# Designing a nanobody against a MarR family regulator

The target was a MarR family winged helix-turn-helix transcriptional regulator from Actinomycetes, or possibly one domain of it. The binder was a nanobody (VHH).

Target sequence: MIENSDAVDGGVGPLSAYREAVDAKYGAGSRYGVALHLMRVERHVGATIESVLRQYKLSRPQWSVLTILHLAPATRIPLGRIATALQVHGTIITNAVDRLAVLGLAERVVDPGDRRSVLAIITDDGERCVDDIMTKLAEQQFGLKELAARDIGTLSRILNTVCPEE

Starting nanobody sequence: QVQLVESGGGLVQAGGSLRLSCAASGSSLDLYIMGWYRQAPGKQRDFLAVIIGRGRTGYADSVKGRFTISRDNAKNTAYLQMNSLKVEDTAVYYCAATSLASPSRKYWGQGTQVTVSS

Backbone model:
Amino acid sequence: MIENSDAVDGGVGPLSAYREAVDAKYGAGSRYGVALHLMRVERHVGATIESVLRQYKLSRPQWSVLTILHLAPATRIPLGRIATALQVHGTIITNAVDRLAVLGLAERVVDPGDRRSVLAIITDDGERCVDDIMTKLAEQQFGLKELAARDIGTLSRILNTVCPEE
Amino acid sequence: QVQLVESGGGLVQAGGSLRLSCAASGSSLDLYIMGWYRQAPGKQRDFLAVIIGRGRTGYADSVKGRFTISRDNAKNTAYLQMNSLKVEDTAVYYCAATSLASPSRKYWGQGTQVTVSS
Repeated sequence: MIENSDAVDGGVGPLSAYREAVDAKYGAGSRYGVALHLMRVERHVGATIESVLRQYKLSRPQWSVLTILHLAPATRIPLGRIATALQVHGTIITNAVDRLAVLGLAERVVDPGDRRSVLAIITDDGERCVDDIMTKLAEQQFGLKELAARDIGTLSRILNTVCPEE
Repeated sequence: QVQLVESGGGLVQAGGSLRLSCAASGSSLDLYIMGWYRQAPGKQRDFLAVIIGRGRTGYADSVKGRFTISRDNAKNTAYLQMNSLKVEDTAVYYCAATSLASPSRKYWGQGTQVTVSS
């Protein structure tokens, strides 16, 4: 039986026994255990991000749209471009932009060159909101507080080996 | 997706200047962060400069004040102006594009050689 919460036992709980059984049968138990643990770490980092976003009444898709608008070189971006880039259905982006507009963080405008196309624009409040959220996330070290600077460097190197940035 | 081609490298005397270009094709750079890196023989690839949003820039300490990154979105091109070049700047220079939508995804050019002679 797999219990993803038993890592606190220092590796002697039920996940450790499951990892040993998988290793005995398939020869890959330690790698399987690491894979499961990586998924838990991802959820931990995600929860840190979401806890800050809740303070600003933002969802993850709304945050993604807002950061794209903040960081992009263009001031107006077609919703379809955002949807394609994020690999999500266009309705998700339309709903996210509509919510951001209700919050005063972004606006919708009709593309003067194509009246069937809608552009998103970040507002001054939206710009400040991104800066505020990023500041708070940095204060929480993005959920990685328990790692010393050396450990961050080691982890970054290991992750790049498994899934290179390039 | 996006394809990057560096140009402008070559041989230059110490103290001189070069301007590198990174032309993009296959996709617009409007949703990408642009950066420059270099790799000397036998060394790891080093970060040099990044340009984000509407002109925010960041530089490695080793090149700050001497190198300037810029971009021209209408031409789908990023640039690295390198002044006061030193022999230790000799390396292959790479441009990179980082997706704003998927920031762990990075695209690289083929590199252009810069050689600084004394």

Residues are numbered sequentially along each chain, with no antibody scheme. The site centred on target residues I68 to Q87, where a loop carrying A72, P73, A74, T75, I77 and P78 joined helical stretches bearing H70 and L71 on one side and R81, A85 and L86 on the other. All structures and binding effects described here were computed, not measured.

At the start, CDR1 formed a salt bridge from D30 to target R81 and rested L31 against target I77 and R81. In CDR2, I52 and G53 met target L71, while R54 reached target P73 and E127. Framework residues R71 and N73 also lay against target P73. CDR3 placed L100 on target L71 and A72, and A101 on target A85 and L86. Each candidate was made from the best design so far, called the template.

1. L100D was predicted to be severely damaging. The CDR3 leucine had nestled against target L71 and A72, and with aspartate no reliable pose emerged. Burying a charge against these nonpolar side chains probably cost hydration while offering no ionic partner in return.

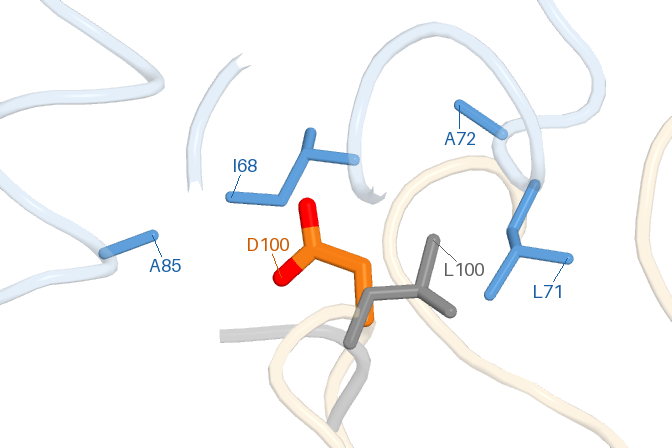
L100D laid onto the template's pose, with the old side chain gray, the new one orange and target I68, L71, A72 and A85 blue. The close-ups each come from a single predicted structure, whose polar contacts are dashed; some don't hold up in repeat predictions, and the text doesn't count them.

2. G53E, in CDR2, was also predicted to be highly damaging. The glycine had made a backbone-to-backbone hydrogen bond with target L71, whereas the candidate could not be placed with confidence. So close an approach between main chains may have left no room for glutamate.

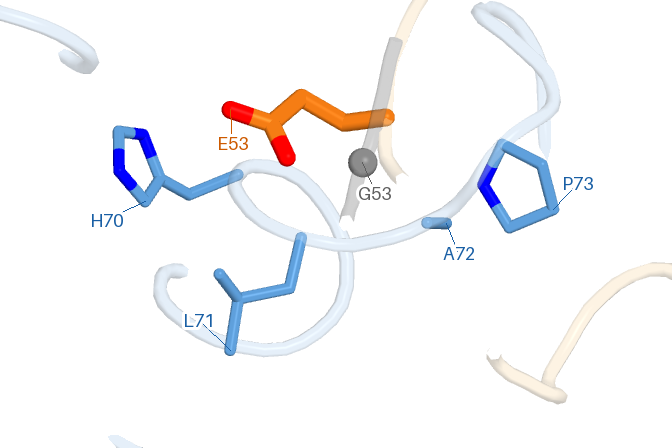
G53E beside target H70, L71, A72 and P73.

3. For D30E, the prediction was damaging. Both acids formed a salt bridge from CDR1 to target R81, so the contacts did not explain the loss. Glutamate's extra methylene may have made the same pairing less comfortable.

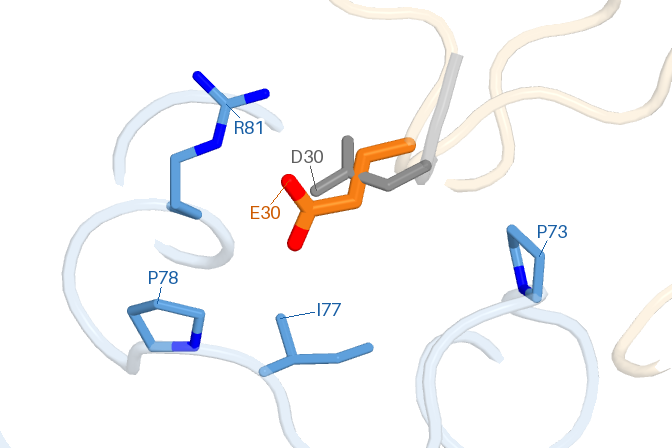
D30E with target P73, I77, P78 and R81.

4. G53A/S104N was computed to be strongly damaging. G53 had hydrogen-bonded to target L71, while S104 in CDR3 had only grazed target E165, and no convincing complex remained. Given candidate 2, crowding by even a methyl group at position 53 seemed the likelier cause, though neither edit was tested alone.

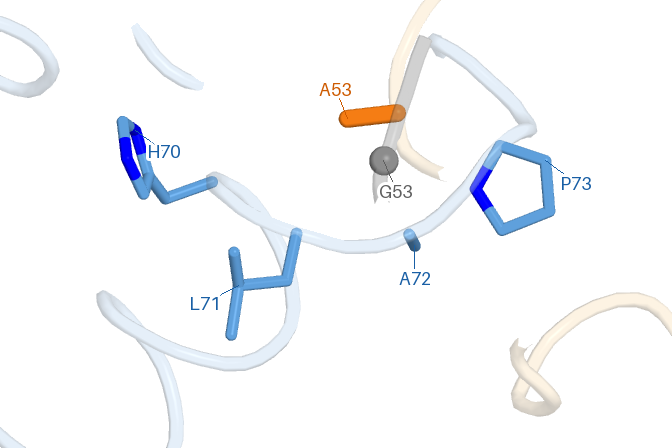
G53A near target H70, L71, A72 and P73.

5. The CDR1 pair D30S/L31R was predicted to be very damaging, leaving the pose uncertain. It removed the acid paired with target R81 and the leucine lying against target I77 and R81. An arginine beside the target's arginine could have added repulsion, but the two edits' effects could not be separated.

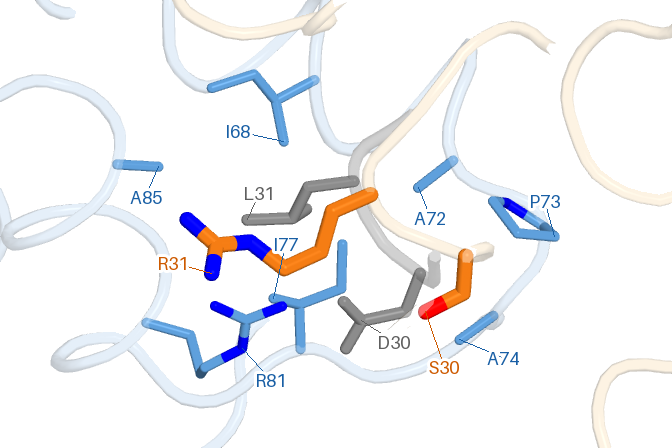
D30S/L31R laid onto the template's pose, with target residues including I77 and R81.

6. D30M/P103S was predicted to be advantageous and became the template. Methionine traded the salt bridge for packing against target P78 and R81, plausibly because its flexible chain suited the proline ring and the arginine's hydrocarbon stem. Position 103 in CDR3 had no lasting contact before or after.

Elsewhere, binder R56 met target H70, binder S102 gained a backbone hydrogen bond with target A85, and binder N73 switched from packing against target P73 to bonding with its backbone. Binder R54 lost its packing with target P73, as did A101 with target L86. Removing proline may have let CDR3 resettle, so neither edit could take sole credit.

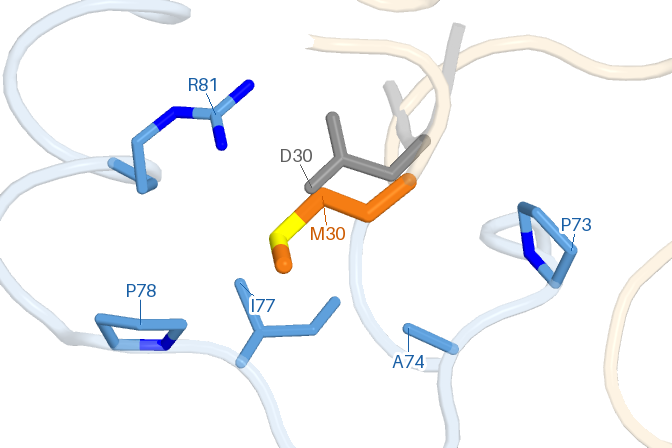
D30M among target P73, A74, I77, P78 and R81.

7. M30L/Y32W came out as damaging in the prediction. Leucine lay against target A74 instead of P78 and R81, while tryptophan, like the tyrosine before it, only skimmed target P73. The branched leucine may have lacked methionine's reach, although the larger ring could also have disturbed CDR1.

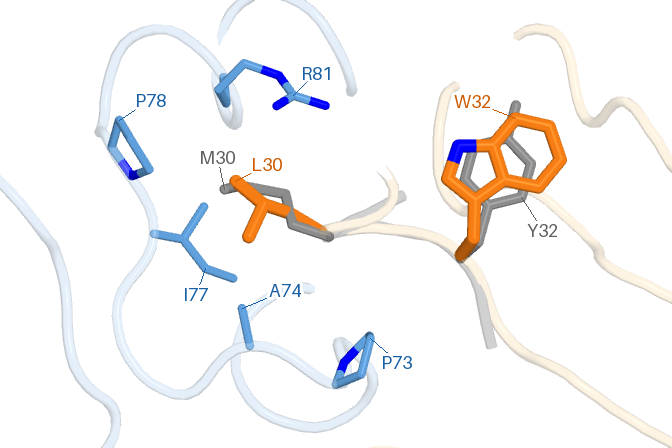
M30L/Y32W with target P73, A74, I77, P78 and R81.

8. S28F/M30D was predicted to be tolerated, with no net gain, so the template stayed. Phenylalanine leaned on target R81, which serine had scarcely reached. Aspartate restored the salt bridge to that arginine and touched target A74, but gave up target P78. Gains and losses may have cancelled.

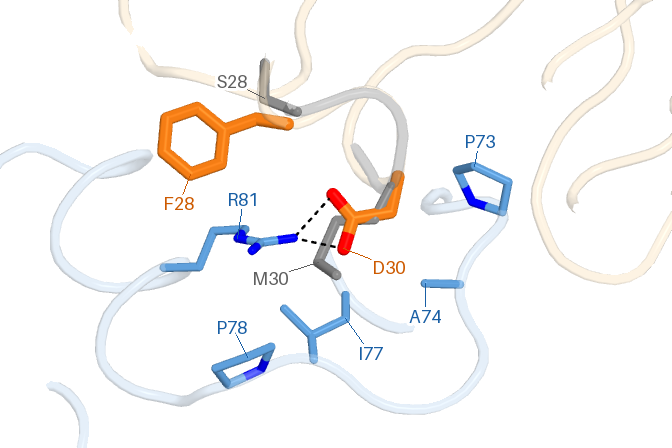
S28F/M30D beside target P73, A74, I77, P78 and R81.

9. S104A was neutral in the prediction and was not kept. Either side chain only brushed target E165, suggesting that the serine hydroxyl contributed little. A new hydrogen bond from binder S102 to the backbone of target L86 brought no evident benefit.

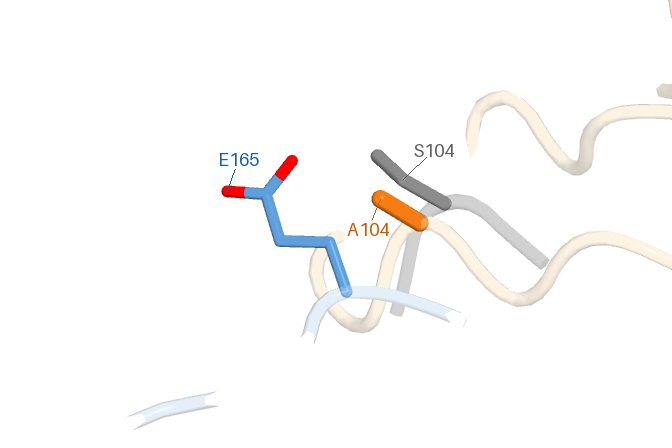
S104A with target E165.

10. S28N/S103N was predicted to be tolerated but no better, leaving the template unchanged. N28 stayed at the fringe of target R81, and N103 came just within reach of target Q87. Binder S102 again bonded to the backbone of target L86, but neither new amide found a firm partner.

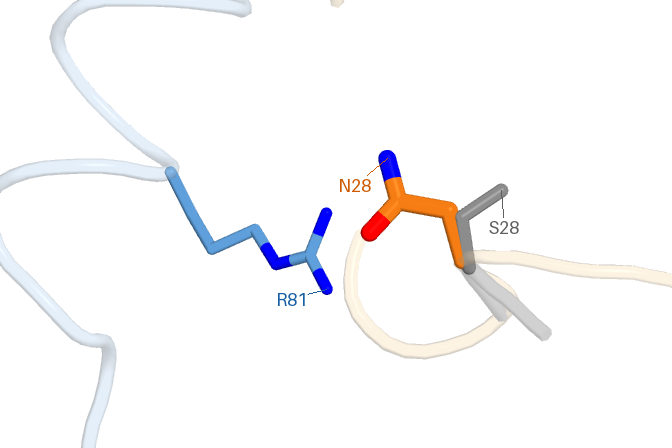
S28N next to target R81.

11. S28D/I52V was predicted to be advantageous, and both edits were carried forward. D28 turned a glancing contact with target R81 into packing and a salt bridge, supplying an acid while M30 stayed in place. Valine settled against target L71, which isoleucine had only grazed in the template, and binder R105 gained contact with target E166. Charge pairing and a snugger CDR2 were both plausible contributors.

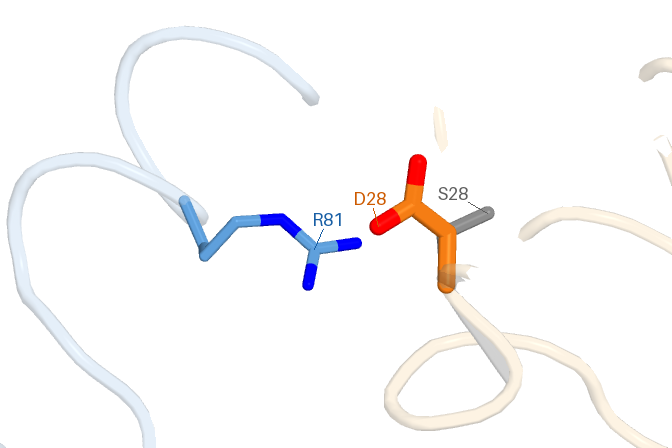
S28D next to target R81.

12. M30D/V52G was predicted to be severely damaging. Methionine had covered target A74, P78 and R81, valine had met target L71, and without them no dependable pose was found. Since aspartate had been workable at position 30 earlier, suspicion fell on glycine, which removed nonpolar packing and may have loosened CDR2. Placing a second acid near binder D28 might also have hurt.

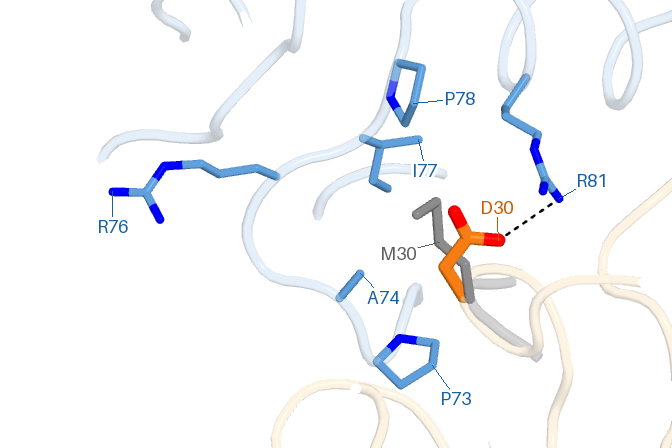
M30D with target P73, A74, R76, I77, P78 and R81.

13. The prediction for R54M/R56T was strongly damaging, with no trustworthy placement of the nanobody. Both CDR2 arginines had formed salt bridges with target E127. R54 had also rested on target T75, while R56 had packed against target H70 and hydrogen-bonded to its side chain and backbone. Shorter, neutral residues presumably could not sustain this network, though each arginine's share remained unknown.

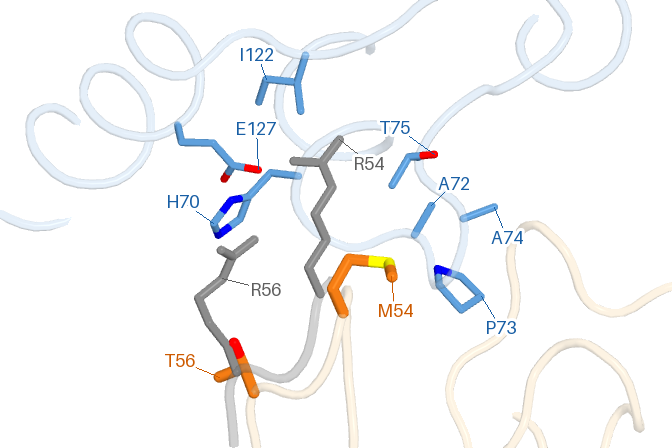
R54M/R56T with target residues including H70, T75, I122 and E127.

14. M30E/V52G was computed to be highly damaging. It replaced the side chains that had covered target A74, P78, R81 and L71, and the binding mode became uncertain. Sharing V52G with candidate 12 pointed again to the missing valine, but both candidates also exchanged methionine for an acid.

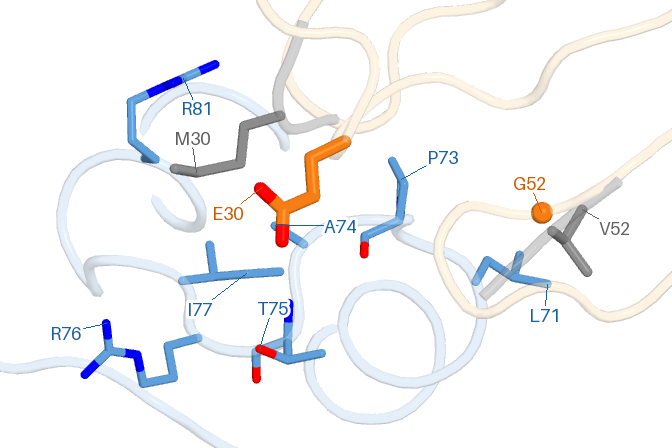
M30E/V52G laid onto the template's pose, with target residues including L71, A74 and R81.

15. L31A/S104G was predicted to be very damaging and gave no credible complex. L31 had fitted against target I77 and R81, whereas S104 had merely skirted target E165 and E166. Alanine probably left a gap in the nonpolar packing, although extra CDR3 flexibility from glycine could not be excluded.

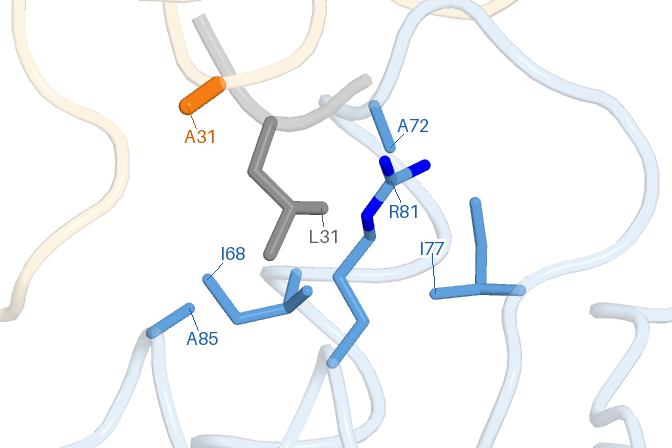
L31A among target I68, A72, I77, R81 and A85.

16. G53L was severely damaging in the prediction. The template's backbone hydrogen bond to target L71 gave way to an unresolved pose. Charged, small and bulky nonpolar replacements had now all appeared in poor candidates, suggesting that this position needed glycine's minimal size or its unusual backbone angles.

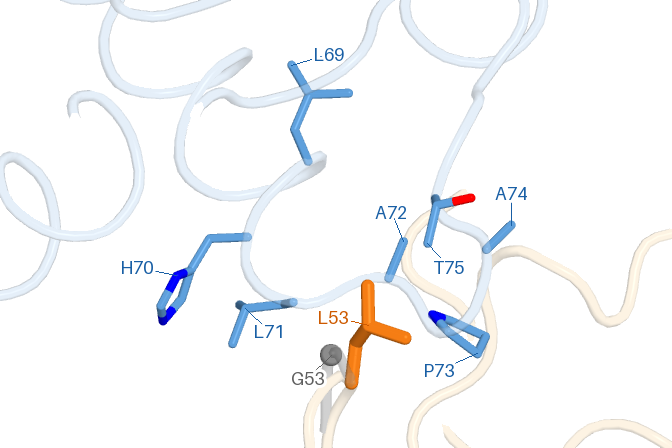
G53L beside target residues L69 to T75.

17. S104A, now on the newer template, was predicted to be tolerated, with little change, and was not adopted. Alanine kept a faint contact with target E165 and lost one with target E166, as might be expected of a peripheral position.

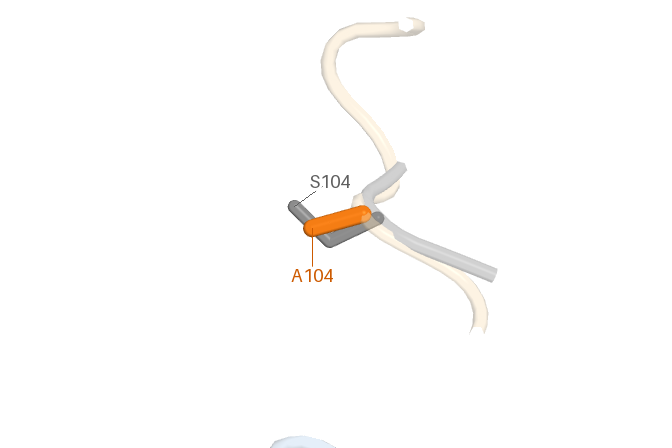
S104A, with no target residue near enough to be drawn.

18. A101G was predicted to be advantageous and was kept. Alanine had pressed against target A85, while glycine only lightly touched target I68, A85 and L86. Its neighbour S102 gained packing with target L86 and a hydrogen bond to that residue's backbone. Removing the methyl may have let CDR3 lie closer. The hydrogen bond alone was an unlikely explanation, since it had also appeared in neutral candidates 9 and 10.

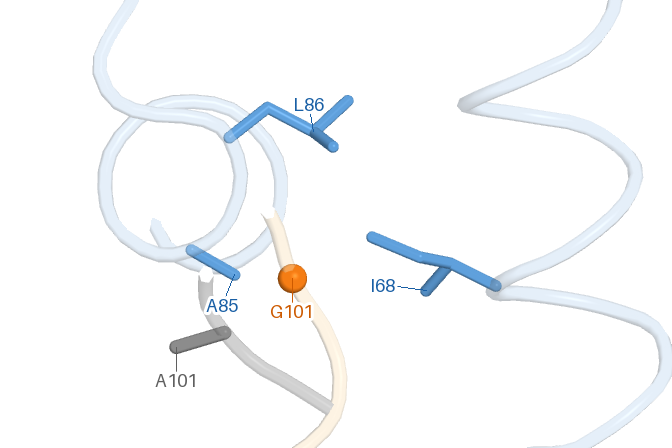
A101G with target I68, A85 and L86.

Candidate 18 was the best design overall, carrying S28D/D30M/I52V/A101G/P103S. It was predicted to be far better than the starting nanobody, and its interface was modelled with moderate confidence.

Final nanobody sequence: QVQLVESGGGLVQAGGSLRLSCAASGSDLMLYIMGWYRQAPGKQRDFLAVIVGRGRTGYADSVKGRFTISRDNAKNTAYLQMNSLKVEDTAVYYCAATSLGSSSRKYWGQGTQVTVSS

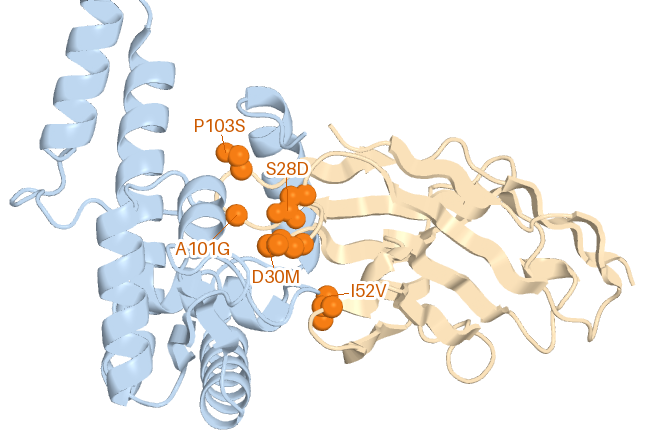
The final complex, with the target pale blue, the binder pale orange and the side chains that differ from the start as orange spheres.

In CDR1, the predictions favoured surrounding target R81 with both charge and nonpolar packing: an aspartate at 28 for the salt bridge, a flexible methionine at 30 reaching target A74 and P78, and a leucine at 31 against target I77. D28 and M30 each arrived with another edit, so their individual value remained an inference.

In CDR2, they favoured a branched nonpolar residue at 52 and glycine at 53, both meeting target L71, with arginines at 54 and 56 engaging the patch around target H70 and E127. Framework R71 and N73 supported this region at target P73, but were never varied.

In CDR3, they favoured leucine at 100 on target L71 and A72, followed by glycine at 101. In the final model, serines at 102 and 103 hydrogen-bonded along target A85 to Q87, and binder R105 and K106 met target E166. Position 104 accepted serine or alanine equally.

The predictions argued most directly against a side chain at 53, an acid at 100, and glutamate in place of aspartate at 30. Paired edits also cautioned against shrinking or charging L31, stripping position 52 to glycine, and removing both CDR2 arginines.